Substitutions in an antibody Fv against sulfurtransferase TusA

The target is sulfurtransferase TusA: MSENIHTLDARGLNCPLPILKTKKAIAALAAGDILEVTSTDPGSVKDLDSFCSQTGHEMVSSEQLENGFFFRIRKV

The starting Fv, with VH and VL each numbered sequentially: VH: QVQLVQSGAEVKKPGASVKVSCKASGYTFTNYIMHWVRQAPGQGLEWMGYIELDDGDTKYNEKFRGKATMTSDTSASTAYMELSSLRSDDTAVYYCARNSESSWPLAYWGQGTTVTVSS VL: DIVMTQSPSTLSASVGDRVTITCKASQDIRKLLAWYQQKPGKAPKLLISDASTLQSGVPSRFSGSGSGTEFTLTISSLQPDDFATYFCQQSLWLSLTFGQGTKLEIK

Modelled complex:
Amino acid sequence: MSENIHTLDARGLNCPLPILKTKKAIAALAAGDILEVTSTDPGSVKDLDSFCSQTGHEMVSSEQLENGFFFRIRKV
Amino acid sequence: QVQLVQSGAEVKKPGASVKVSCKASGYTFTNYIMHWVRQAPGQGLEWMGYIELDDGDTKYNEKFRGKATMTSDTSASTAYMELSSLRSDDTAVYYCARNSESSWPLAYWGQGTTVTVSS
Amino acid sequence: DIVMTQSPSTLSASVGDRVTITCKASQDIRKLLAWYQQKPGKAPKLLISDASTLQSGVPSRFSGSGSGTEFTLTISSLQPDDFATYFCQQSLWLSLTFGQGTKLEIK
């Protein structure tokens, strides 16, 4: 079964908008799909980790890049 | 510096409506959400909802659904809250508030707008 | 909804006293709790975020502690400027809820 990969660009947005956009985007996905989120807000690391813990969605990866942050979240 | 300046006090009769404004300065308006909080005389704080200022999407406390309508004018960096079908128990101070740059608690508050509903 | 319950509702104290205000959450909110101070006719002022992180410009006599469901705000040596109403607030959800408030009065 292939996993569909979806992208969300939350660069420039500040707390709590990255998590709000992530919540909306992942609601539209099918179970097993991957949402790739890009942000520049350092608060998004804590916020998205907390979101995954609360919802049960899988944080596949969480990376700090030179100019931001990148997350891969699997809808469970 | 972040500033939230609200419109002045209002006195209304039951059944009327009122629209409170909250003008923001000192930051990029559309990068944040805006909360509205109510405080009835001698009472505690009640969260009413927020508006996402980039696209206008809203979340309401269910108690205020149908009573309150939150909108914005991004070109004016101004958020609005309209209260409809006013009753005497809508008498309160209404605040706009914004979270800090890094967390969800409300670091910046407007000065409050007193709405008095009396016959 | 997460219900926040403060105690006591009213606290009488003298300048120089150590005072403690308690906030209980109806479910585990980890450390995601804020404290506010409000004086009559003024907007609330954020004092503490994340249970214990003091906001810029807040005097060091204020401190917060706790996690899970029980939290405290402590003023180590009460000053005249500290007579006010204090609110706790959960920040686990953006649908915010506040405690009912604790009024700190001069004895």

All structures and binding outcomes here are computed predictions, and none has been checked by experiment.

The first mutant is VH E52F. The glutamate lies against target L17 and L20 and forms salt bridges with target K21 and K24. With the starting design as the parent, E52F sharply lowers predicted affinity. The mutant cannot be placed reliably on the target, probably because a bulky, uncharged ring is a poor partner for the lysines.

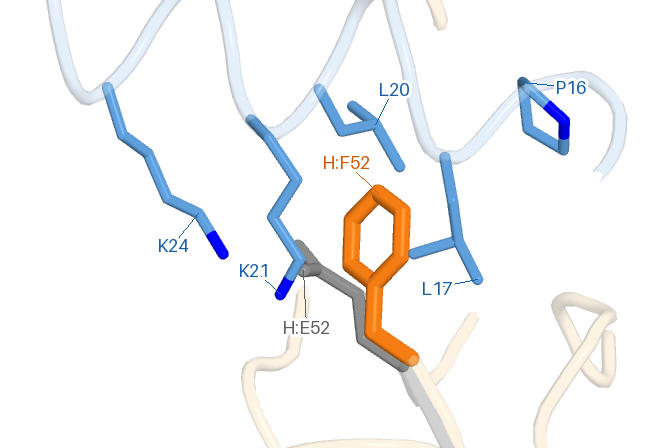
VH E52F laid onto the parent's pose near target L17, L20, K21 and K24, with the old side chain gray, the new one orange and target residues blue. The close-ups each come from a single predicted structure, whose polar contacts are dashed; a bond that most other predictions lack is treated as absent in the text.

Next, VH W104S comes with VL L94G. The tryptophan contacts target P16 and I19 and hydrogen bonds to D47, while the leucine touches target P16 and L20. What the pair does, basically, is leave predicted binding as it was. The serine only grazes target C15, and the glycine target L20, so the large side chains seem to contribute less than their contacts suggest.

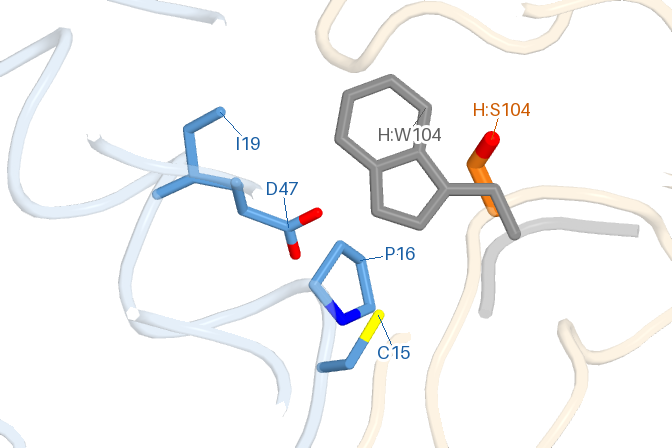
VH W104S with target C15, P16, I19 and D47.

VH S103R replaces a CDR-H3 serine that just brushes target C15. Once it is introduced, the modelled interaction persists at about the same strength. Arginine makes the same faint contact. VL D50 loses its salt bridge to target K46 and VL L94 its contact with target P16, apparently at little cost.

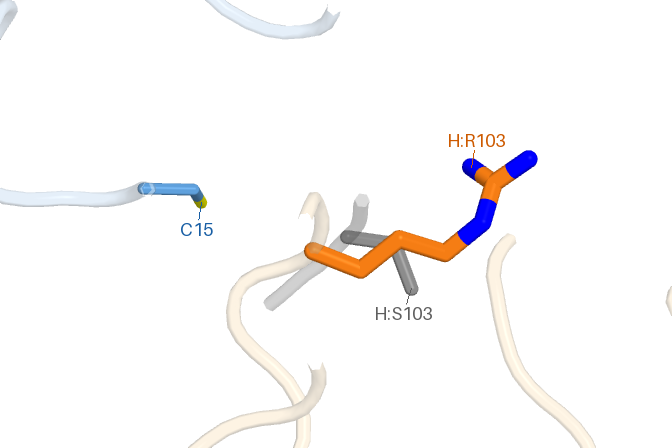
VH S103R with target C15.

VH D57Q changes a CDR-H2 aspartate that forms a salt bridge with target K24. Against the parent, it keeps predicted affinity near baseline. Glutamine rests against that lysine and hydrogen bonds to it, so a neutral polar partner appears sufficient here.

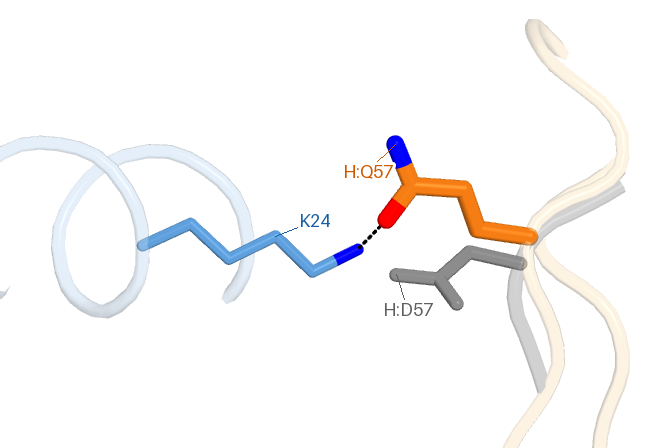
VH D57Q with target K24.

VH I33T alters the CDR-H1 isoleucine that sits on target P16, L17 and L20. Its effect is to reduce predicted binding. No dependable pose emerges, but the smaller, more polar threonine probably covers this hydrophobic patch less well.

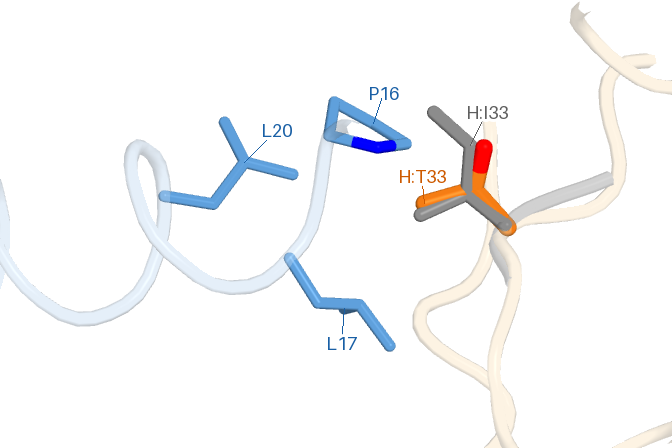
VH I33T with target P16, L17 and L20.

VH W104N, on its own, replaces the tryptophan touching target P16, I19 and D47. With asparagine in place, the predicted interaction is about as strong as before. The new residue skims target C15 and P16. VH S102 gains a hydrogen bond to target D41 while VH N31 loses one to target N14. Again the ring looks dispensable.

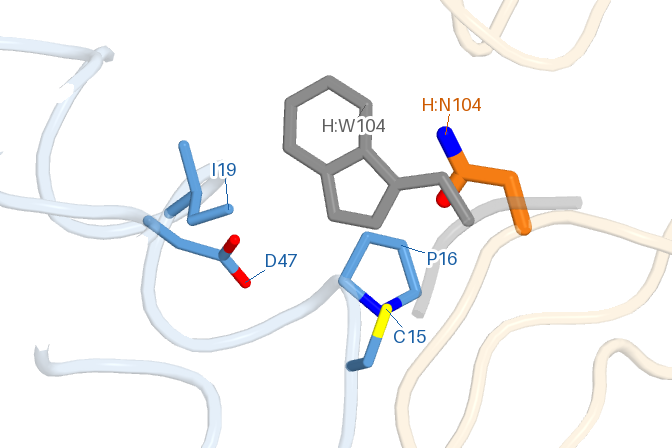
VH W104N with target C15, P16, I19 and D47.

VL L94N swaps out the CDR-L3 leucine lying against target P16 and L20. Relative to the parent, computed affinity stays about level. Asparagine hydrogen bonds to target K23, and VH S102 and the VH E101 backbone gain hydrogen bonds to target D41 and N14, respectively. However, VH N31 loses a hydrogen bond to target N14, VH E52 loses its bridge to target K21, and VH K59 approaches the like-charged target K23. These changes plausibly cancel.

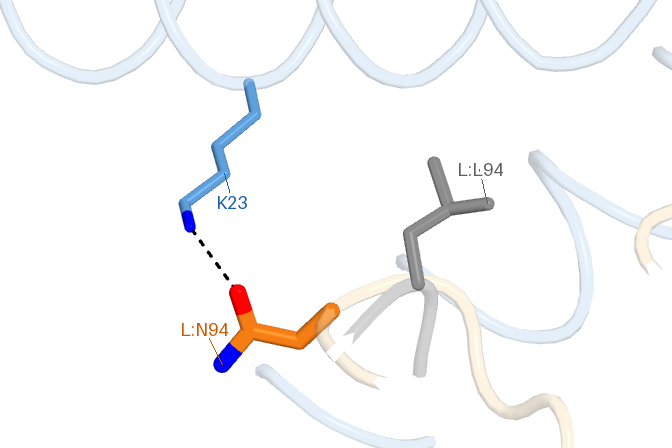
VL L94N near target K23, with the parent laid onto the mutant's pose.

VH D54M replaces a CDR-H2 aspartate that touches target L17 and pairs with target K21. What this does is reduce expected binding. The pose is too uncertain to read contacts from. Methionine could suit the leucine but cannot answer the lysine's charge, which likely matters more.

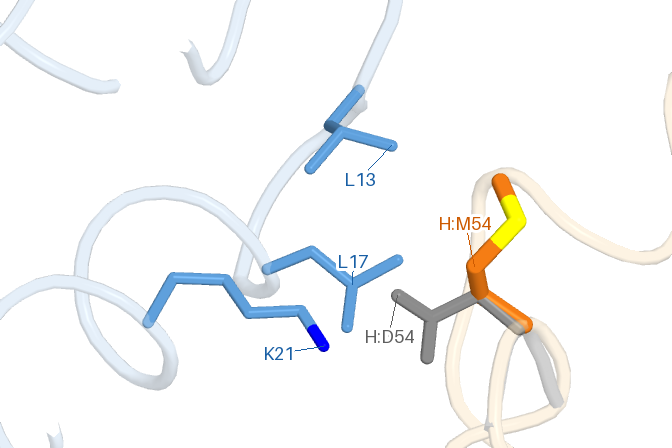
VH D54M with target L13, L17 and K21.

VL D50W changes the CDR-L2 aspartate that bridges to target K46. Once it is made, the modelled interaction holds roughly steady. The tryptophan finds no lasting contact, and VH K59 nears target K23, but VL W93 gains packing against target F51 and T55. That may offset the missing salt bridge.

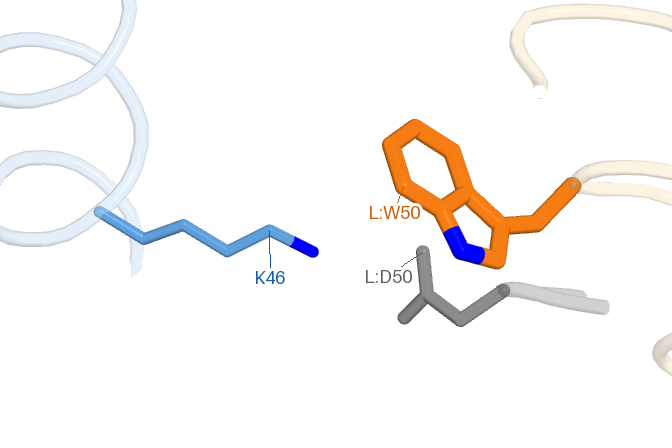
VL D50W with target K46.

VL R30Q replaces a CDR-L1 arginine that hydrogen bonds to target S50. With the parent as the baseline, it raises predicted affinity. Glutamine only lightly meets target S50 and Q54, while VL W93 now reaches target I19 and F51. The benefit may therefore be indirect, through better seating of that tryptophan or less positive charge facing a lysine-rich surface. This mutant becomes the parent.

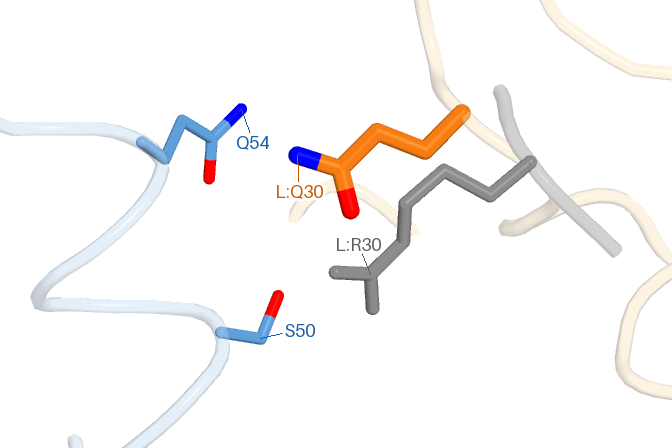
VL R30Q with target S50 and Q54.

VH W104K puts lysine where the tryptophan still contacts target P16, I19 and D47. Basically, it leaves computed binding where it was. Lysine makes only glancing contact with target C15 and D47. VH Y32 and the VH E101 backbone gain hydrogen bonds to target N14, and VH D55 bridges to target K24. Meanwhile VH I33, VH D54 and VL W93 lose packing with target L20, L17 and I19, respectively, which looks like an even trade.

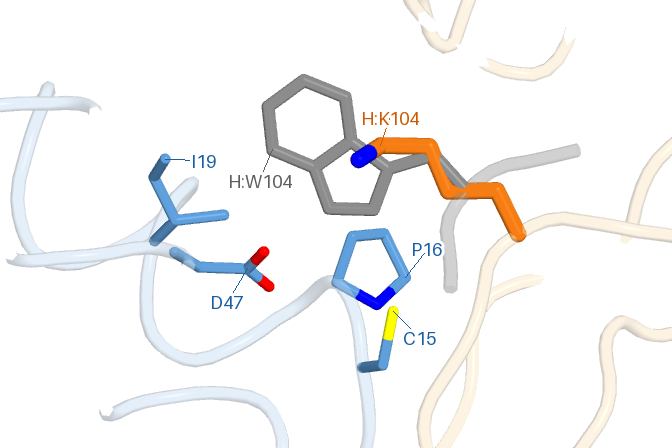
VH W104K with target C15, P16, I19 and D47.

VH N99Y changes the CDR-H3 asparagine that hydrogen bonds to the backbone of target C15. Once tyrosine is introduced, the predicted interaction weakens greatly, and no trustworthy pose remains. A short amide suits a close approach to backbone, whereas tyrosine probably both breaks the bond and crowds the target loop.

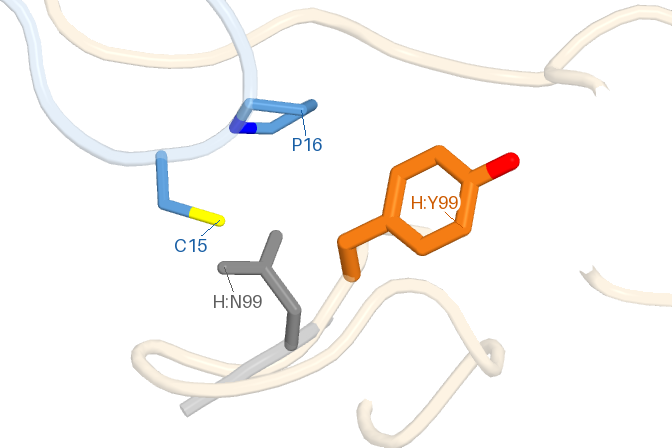
VH N99Y with target C15 and P16.

The next mutant combines VL K31D and VL L94G. Neither old residue holds a consistent target contact in this parent. Together, the substitutions raise expected affinity above baseline. VL D31 forms a salt bridge with target K46, while the glycine stays out of contact. VH D55, E101 and S102 gain polar contacts with target K24, N14 and D41, respectively; VH E52 loses its bridge to target K21, and VH W104 its packing with target D47. The charge reversal is an appealing explanation, but neither substitution is tested alone. Both carry forward into the new parent.

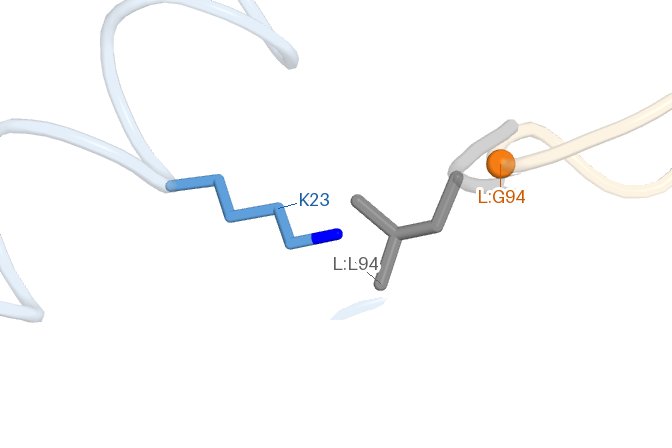
VL L94G with target K23.

VH I33L exchanges the isoleucine on target P16, L17 and L20 for its isomer. What it does is cut predicted binding severely. Leucine touches the same residues, and VH E52 regains target K21 as VH K59 moves away from target K23. VH D54 loses contact with target L17, and VL D50 its bridge to target K46. These shifts do not explain so large a drop. Taken with the threonine result, it suggests that both shape and hydrophobicity matter here.

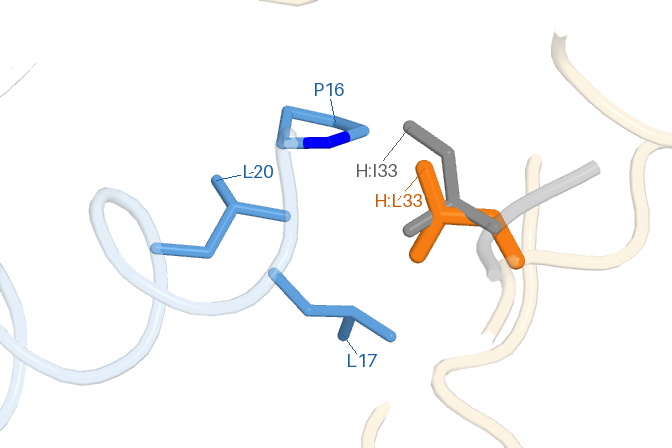
VH I33L with target P16, L17 and L20.

VH W104G removes a side chain that in this parent rests on target P16 and L20. Once glycine is introduced, the modelled interaction strengthens. Glycine itself makes no persistent contact, but VH N31 recovers packing and a hydrogen bond with target N14, and VH E52 bridges to target K21 again. The recently gained contacts of VH D55, E101 and S102 disappear. Serine, asparagine and lysine make little difference in earlier backgrounds, so glycine's backbone freedom may help the loop settle, though the changed parent could also matter. This mutant is now the parent.

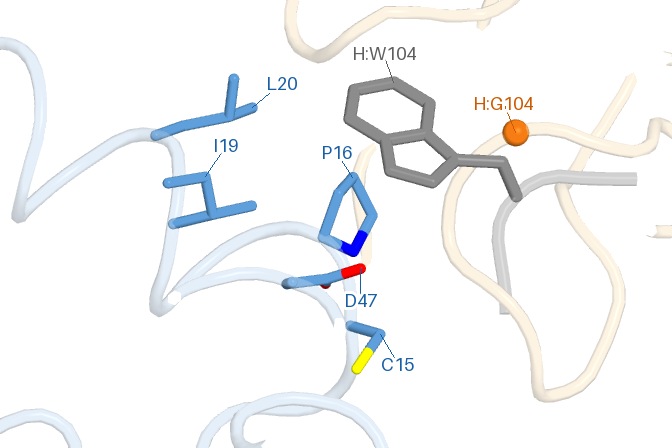
VH W104G with target C15, P16, I19, L20 and D47.

VH S103R returns in this background, where the serine lies against target P16 and hydrogen bonds to target D47. Compared with the parent, it lowers predicted affinity. Arginine contacts target C15 and P16 and forms a salt bridge with D47, but VH E52 loses packing with target L20, VL Q30 loses packing with target S50, and VL D50 loses its bridge to target K46. Arginine seems tolerated when this position hardly reaches the target, as earlier, but disruptive when it sits close.

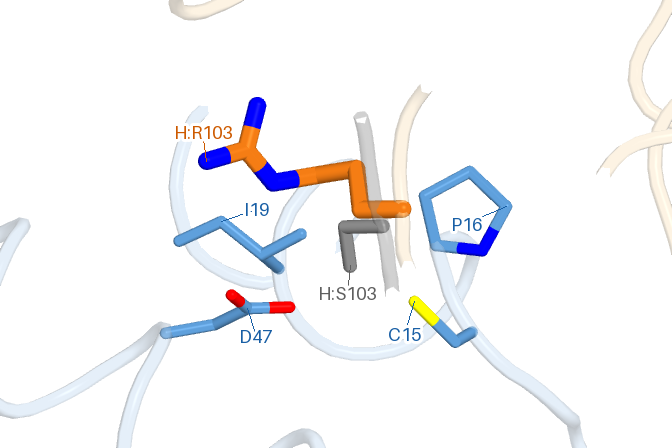
VH S103R with target C15, P16, I19 and D47.

The best design overall carries VH W104G with VL R30Q, K31D and L94G. It is predicted to bind far better than the starting Fv, and its interface is modelled with confidence.

Its sequence is: VH: QVQLVQSGAEVKKPGASVKVSCKASGYTFTNYIMHWVRQAPGQGLEWMGYIELDDGDTKYNEKFRGKATMTSDTSASTAYMELSSLRSDDTAVYYCARNSESSGPLAYWGQGTTVTVSS VL: DIVMTQSPSTLSASVGDRVTITCKASQDIQDLLAWYQQKPGKAPKLLISDASTLQSGVPSRFSGSGSGTEFTLTISSLQPDDFATYFCQQSLWGSLTFGQGTKLEIK

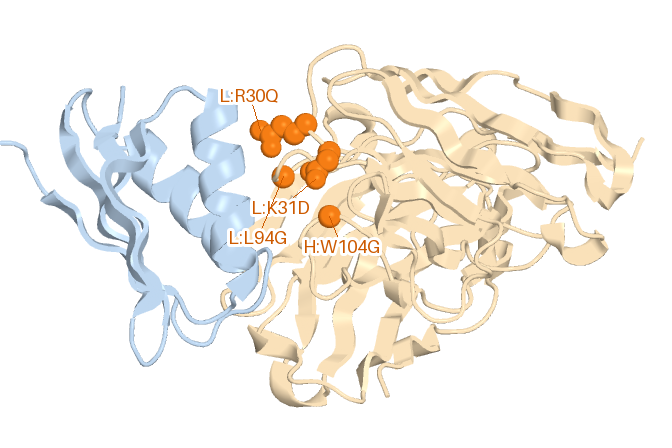
The final complex, with the target pale blue, the binder pale orange and side chains that differ from the start as orange spheres.

For this target, the predictions favor a closely fitted hydrophobic center bordered by acidic residues. Keep isoleucine at VH 33 against target P16, L17 and L20, with VH Y50 alongside. Target K21 and K24 are met by VH E52, D54, D55 and D57; the evidence for keeping an acid is strongest at VH 52 and 54, while VH 57 accepts glutamine. Small polar residues suit the target loop from G12 to P16, where VH N31 and N99 hydrogen bond to backbone and VH S103 rests on the proline while bonding to target D47.

On the VL side, the predictions favor glutamine over arginine at 30, and aspartate at 31, facing target K46, together with glycine at 94. VL W93 covers target I19, F51, Q54 and T55, although no mutant tests it. Bulk appears unnecessary at VL 94 and at VH 104, where glycine is preferred. Avoid hydrophobic replacements for VH E52 and D54, a large ring at VH 99, and arginine at VH 103 once that position is engaged. Above all, do not assume that a conservative substitution at VH 33 is harmless.